Designing a minibinder for a NifX family protein

How does a helical binder hold a surface where small hydrocarbon side chains lie among polar and charged ones? Covering the greasy patches helps, but polar groups that lose water need new hydrogen-bond partners. That is the problem posed by the target, a predicted Fe-Mo cluster-binding protein of the NifX family from Desulfuromusa, at a site spanning a helix, strands and loops.

Target sequence: MLIAIASKSGELVDQHFGQAEMFRIYDYKKDNPQQISAVSVNKFSDETPGHSFSEQRFSQVVAALQGCRAVAVSQIGEIPEQQLILSGIQPVKTQATIVEALKLAHDSVCTGKCQGGSVPGGCPHQ

Starting binder, 81 residues: SLARRFYLFYKKVRRLFRRLIKKGYSSEAYDIIKEYYKIFYPHIKIIKYLIKSSSGKERKLFKRLYKLYKKLYKEFERFLQ

Modelled complex:
């Protein structure tokens, strides 16, 4: 499972979705999650007064997150959060470590998609 | 499937690129292609990882995607110089 992490430090989820200039792309594995790439983006939210939600900037971020099932960020506004869900990317708000955030994001996706029975060792798409 | 997601994205970007170059050069077309160029390199790295981590039919699909993405990435480079 591919999961995007908004982290500048490389240790914590420490970036607001709108301020993130890079997302770290992880392949989640229970015992050994691996960062396999990082994608640079223009900030979704700039600080220009009077700016509304930009579909073009949001579209660029979604393109950068292509293949990801979830994205962990420290904060996110309601509109971008809803738009991520509509794009098939589960947003996760957390300020935890990357390792904890990856587990939280994986479990959030699995809870929404793992139906019909228990699977030994967790979700079918581990 | 993940391979299908990467393929549909590739097709979308390729169609966009072909439309932009048909209209001729503009600063807007240059900026749009430059943004996708920045995205494509990390995606090629992800696809390469997915080749190594997959097998059988899925691995063959990711190998085909790798070639498609690299070809389009080179076309972006020629456009951007």
């Amino acid at each position: 499972m591919l999961i995007a992490i908004a982290s500048k430090s490389g240790e914590l989820v420490d970036q607001h979705f709108g301020q993130a200039e890079m997302f770290r792309i992880y392949d989640y594995k229970k015992d050994n999650p691996q960062q396999i790439s990082a994608v640079s983006v223009n900030k979704f939210s700039d600080e220009t007064p009077g700016h509304s939600f930009s579909e073009q900037r949001f579209s660029q971020v979604v393109a950068a997150l292509q293949g990801c099932r979830a994205v962990a960020v420290s904060q996110i506004g309601e509109i971008p959060e809803q738009q991520l869900i509509l794009s098939g990317i589960q947003p996760v708000k957390t300020q935890a470590t990357i390792v904890e955030a990856l587990k939280l994001a994986h479990d959030s996706v699995c809870t929404g998609k793992c139906q019909g029975g228990s699977v030994p060792g967790g979700c079918p798409h581990q | 499937s993940l391979a299908r997601r990467f393929y549909l994205f590739y097709k979308k970007v390729r169609r966009l690129f072909r439309r932009l170059i048909k209209k001729g050069y503009s600063s807007e077309a240059y900026d749009i292609i430059k943004e996708y160029y920045k995205i494509f390199y990390p995606h090629i790295k992800i696809i390469k990882y997915l080749i190594k981590s997959s097998s059988g039919k899925e691995r063959k699909l990711f190998k085909r995607l790798y070639k498609l993405y690299k070809k389009l990435y080179k076309e972006f480079e020629r456009f951007l110089q």

All structures and binding outcomes here are computed predictions, with no experimental measurements behind them.

Q: In the starting binder, F9 on the first helix rests against target A63 and Q66. E35, on the second, hydrogen-bonds to target N42 and touches Q60. How does F9T/E35L compare?

A: It is predicted to underperform, so the starting design stays. No reliable pose emerges, leaving either replacement a possible cause.

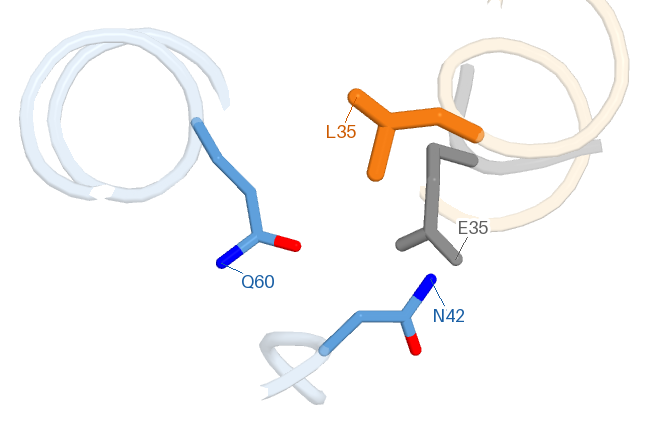
E35L near target N42 and Q60, with the old side chain gray, the new one orange and target residues blue. These views use one predicted model apiece and draw its polar contacts as dashes; the text goes by what most predictions agree on, which may be fewer bonds.

Q: Binder H43 hydrogen-bonds to the backbone of target A63 and A64. Binder Y49 hydrogen-bonds to target D27 and K29 and lies against I36. Does H43V/Y49R weaken or strengthen the grip?

A: It greatly weakens the predicted grip and is dropped. The pose is uncertain, but valine cannot supply histidine's hydrogen bonds, and arginine may sit poorly beside the positive K29.

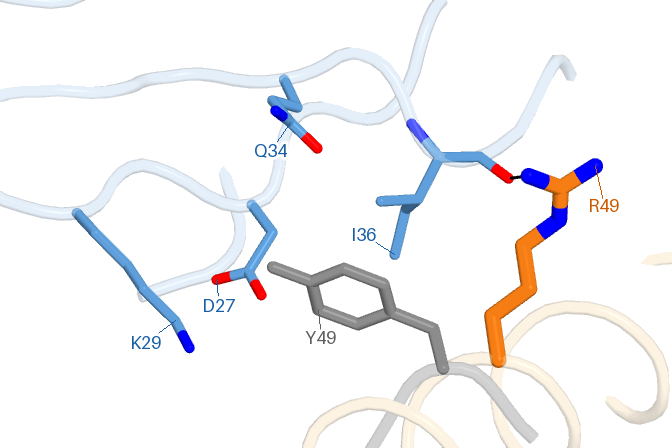
Y49R with target D27, K29, Q34 and I36.

Q: Binder R5 sits near the like-charged target R69, P42 meets the target strand from S37 to V39, and H43 bonds to target backbone. Does R5D/P42S/H43I improve binding?

A: Yes, predicted binding goes up, making this the best design so far. D5 removes the repulsion, S42 adds a side-chain hydrogen bond to target S37, and I43 only leans on target Q66. The first two changes may outweigh histidine's lost bonds, though none is isolated.

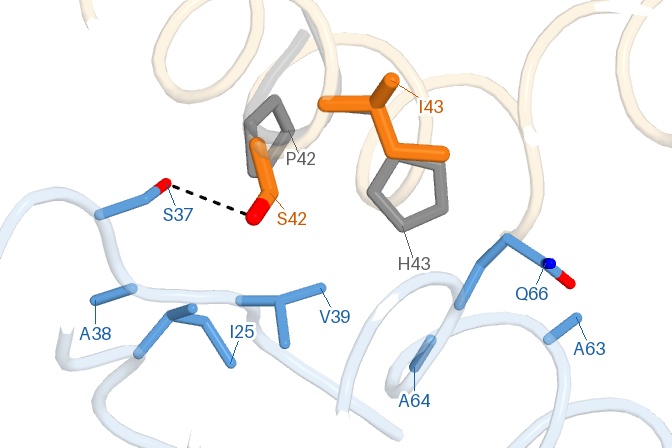
P42S and H43I with target S37, V39, A63, A64 and Q66.

Q: Binder D5 grazes target Q66, S42 bonds to target S37, and S53, on the second helix, grazes target K29. Is D5R/S42A/S53K better, worse or equivalent?

A: A worse binder, by prediction, so it is set aside. R5 and K53 place positive charges near target R69 and K29, while A42 keeps only the backbone bond to S37. Any of these could contribute.

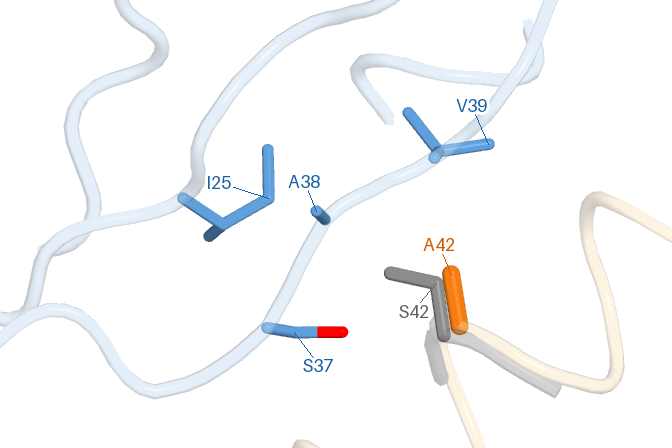
S42A beside target S37, A38 and V39.

Q: Binder L2 touches the target's own L2 and G67, F9 covers target A63 and Q66, and Y49 bonds to target D27 and K29. How does L2Q/F9H/Y49I fare?

A: It probably falls far short of the best design so far, which stays. No dependable pose shows why, although hydrophobic contacts become more polar while the tyrosine's ring and hydroxyl disappear.

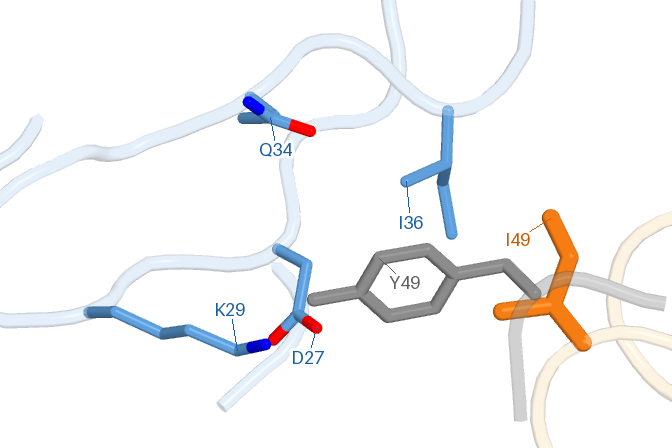
Y49I with target D27, K29, Q34 and I36.

Q: Binder S42 sits against target S37 and V39, while F76, on the third helix, has no steady target contact. What does S42R/F76M do to the grip?

A: It sharply weakens the modelled grip and is discarded. The pose is unresolved. Arginine may be too bulky against the strand, or methionine may disturb the binder's own packing.

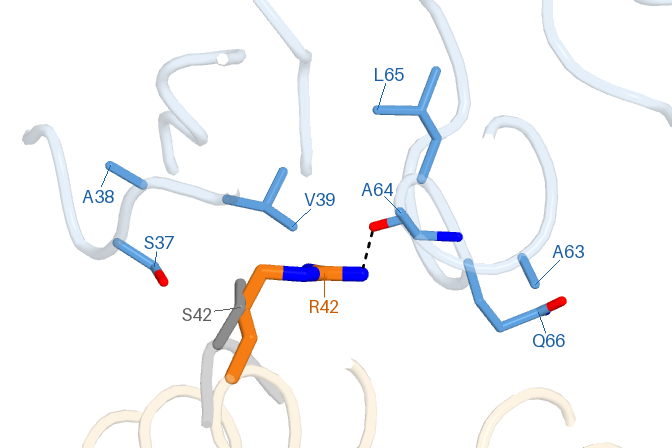
S42R among target S37, V39, A63 and Q66.

Q: Binder E35 hydrogen-bonds to target N42. Does E35Q alone make it bind better?

A: Yes, predicted binding rises, and this becomes the best design so far. Q35 settles against target Q60 and binder I32 reaches target Q56, although some contact with target S37 is lost. Glutamine is about glutamate's size, so shedding a charge that is costly to shield from water is a plausible reason.

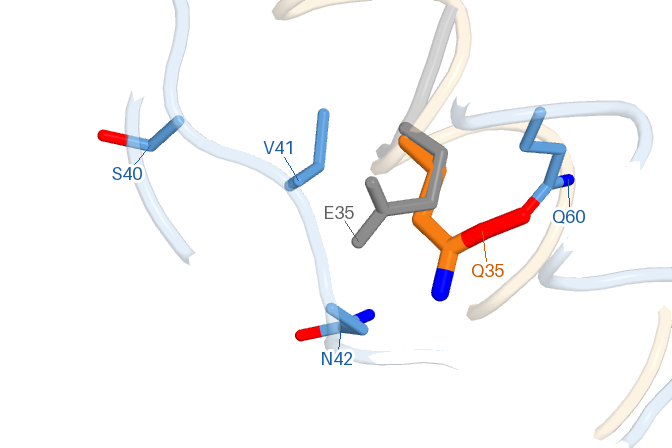
E35Q with target S40, V41, N42 and Q60.

Q: Binder D5 brushes target Q66, F6 lies on target Q66 and G67, and S42 bonds to target S37. Where does D5R/F6Y/S42A land?

A: It is computed to be equivalent and is not kept. R5 again approaches target R69, Y6 bonds to the Q66 backbone, and A42 bonds to S37 through its backbone. Gains may offset losses. D5R and S42A are thus tolerable together here, which casts some suspicion on S53K in the earlier design.

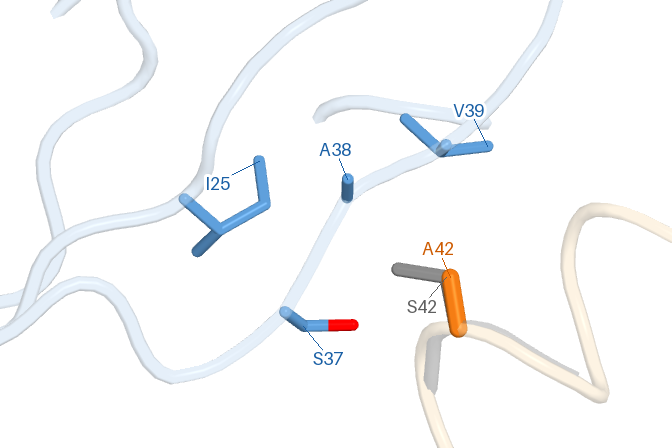
S42A with target I25, S37, A38 and V39.

Q: Binder Q35 and Y36 both rest on target Q60. How does Q35I/Y36W compare with the best design so far?

A: It probably performs far worse and is dropped. No pose is trustworthy, but a branched hydrophobe beside a larger ring may suit this polar patch poorly.

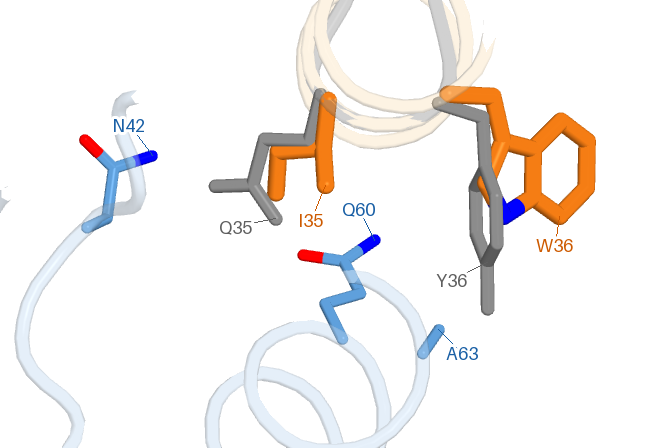
Q35I/Y36W laid onto the earlier design's pose, near target N42, Q60 and A63.

Q: Binder F9 contacts target A63 and Q66, and I43 also touches Q66. Does F9T/I43N loosen or tighten the hold?

A: It tightens the predicted hold, giving a new best design so far. T9 keeps both contacts and adds a hydrogen bond to Q66, while N43 bonds to the A63 backbone. Small polar groups seem to suit this spot, though the credit cannot be divided. F9T's presence here hints that E35L caused the earlier pair's decline.

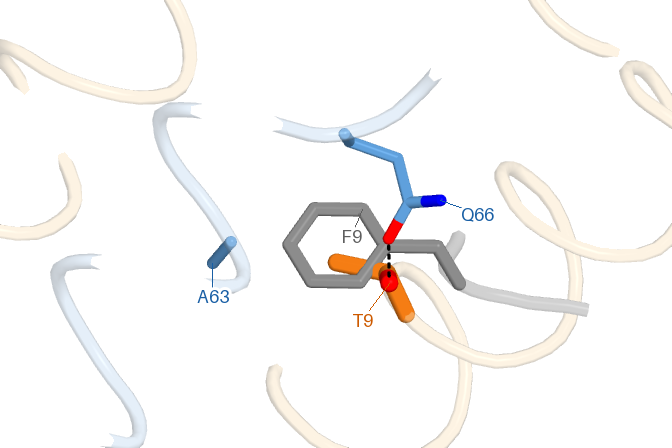
F9T against target A63 and Q66.

Q: Binder Q35 now bonds to the backbone of target S40 and N42 and touches V41 and Q60. Does Q35G improve binding?

A: No, predicted binding stays about the same, and Q35 remains. Glycine only skims N42 and Q60. This suggests that losing glutamate's charge matters more than gaining glutamine's contacts.

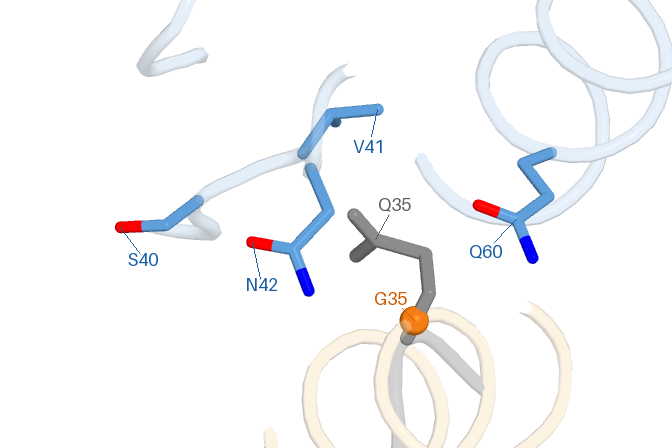
Q35G with target S40, V41, N42 and Q60.

Q: Binder N43 bonds to the backbone of target A63. Is N43A better, worse or equivalent?

A: Equivalent in the prediction, so N43 stays. A43 just brushes target Q66, which loses its hydrogen bond to binder T9 and gains one from binder Y69. Asparagine's bond appears dispensable, perhaps because the neighbors rearrange.

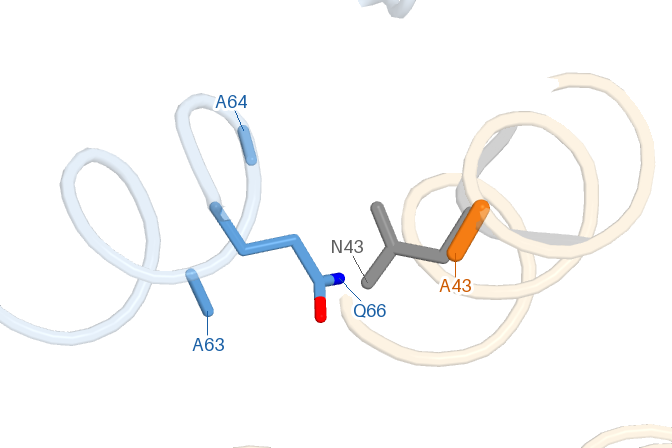
N43A near target A63, A64 and Q66.

Q: Binder K12, on the first helix, bonds to target S59, N43 to the target A63 backbone, and Y49 to target D27, K29 and Q34. How does K12H/N43M/Y49L perform?

A: It is expected to underperform by a wide margin and is set aside. Without a credible pose the cause is open, but this is another steep drop that includes losing the ring at binder position 49.

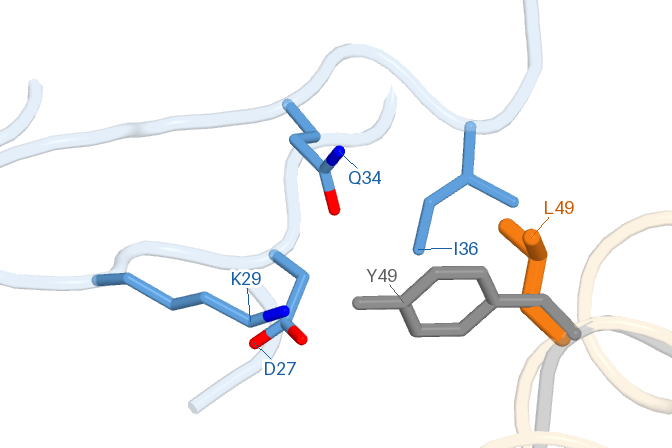
Y49L laid onto the earlier design's pose, with target D27, K29, Q34 and I36.

Q: Binder I39, on the second helix, nestles against target Q60, A63 and A64. Does I39V weaken or strengthen the grip?

A: Neither: the modelled grip is essentially unchanged, and I39 is kept. Valine loses Q60 but still covers the alanines, which are probably the contacts that matter.

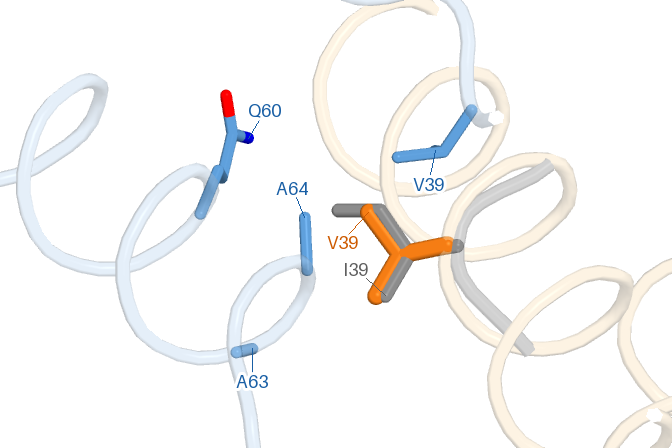
I39V with target V39, Q60, A63 and A64.

Q: Binder Q35 reaches the backbone of target S40 and N42. Does Q35N bind any better?

A: No, computed binding holds roughly level, so Q35 stays. The shorter amide bonds to target Q60 instead, and binder K38 bonds to target N42. This again fits a position where being uncharged matters more than any particular bond.

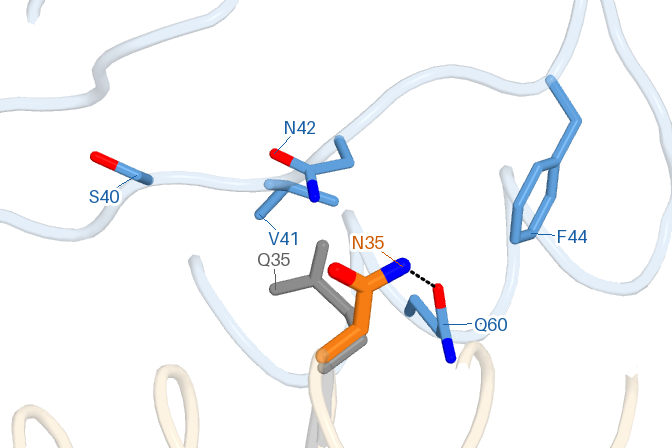
Q35N with target S40, V41, N42 and Q60.

Q: Binder F6 rests on target Q66 and G67. Binder Y49 bonds to target D27, K29 and Q34, with its ring against I36. What is the verdict on F6Y/Y49F?

A: A worse binder in the prediction, and it is not kept. Y6 adds a bond to the Q66 backbone, while F49 preserves the packing but loses the hydrogen bonds. Since F6Y appeared earlier in a neutral combination, the missing hydroxyl at position 49 is the likelier cause.

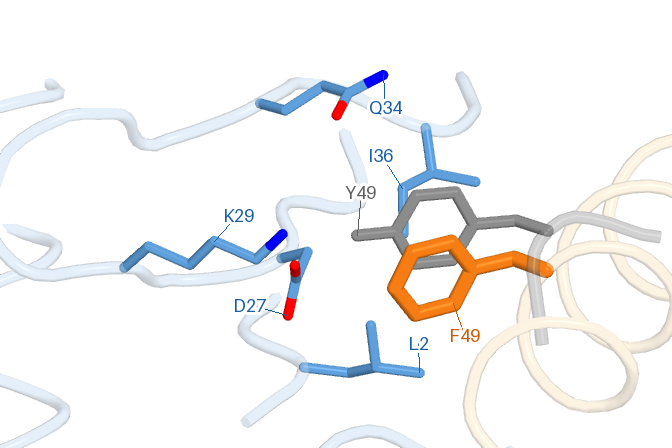
Y49F with target D27, K29, Q34 and I36.

The best design overall is the one reached with F9T/I43N. It carries R5D/F9T/E35Q/P42S/H43N relative to the start and is predicted to bind far better, with a confidently modelled interface.

Final sequence: SLARDFYLTYKKVRRLFRRLIKKGYSSEAYDIIKQYYKIFYSNIKIIKYLIKSSSGKERKLFKRLYKLYKKLYKEFERFLQ

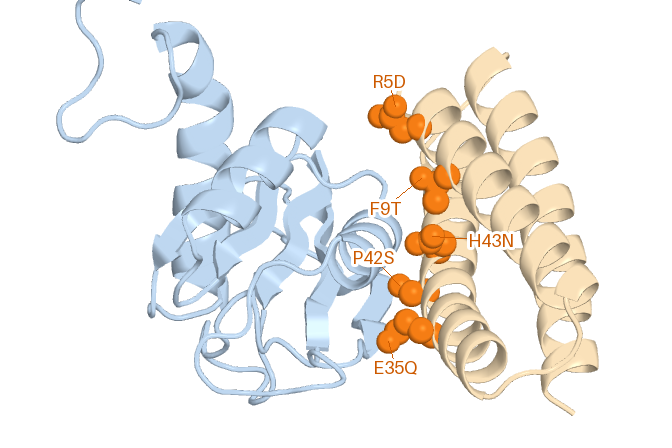
The final complex, with the target pale blue, the binder pale orange and side chains that differ from the start as orange spheres.

The predictions favor a tyrosine at binder position 49, with its ring on target I36 and its hydroxyl among D27, K29 and Q34. Every design replacing it fares worse, though always alongside other changes. They also favor hydrophobic cover, with isoleucine or valine at binder position 39 over target A63 and A64, I46 on target I25, and F6 on target Q66 and G67.

At binder position 35, glutamine beats glutamate, and asparagine or glycine does about as well as glutamine. Small residues fit at binder positions 9, 42 and 43: threonine by target Q66, serine by target S37, and asparagine or alanine near target A63 and Q66. On the less certain evidence of combined replacements, the predictions favor avoiding large hydrophobes at position 35, bulk at position 42, and added positive charge near target K29 and possibly R69.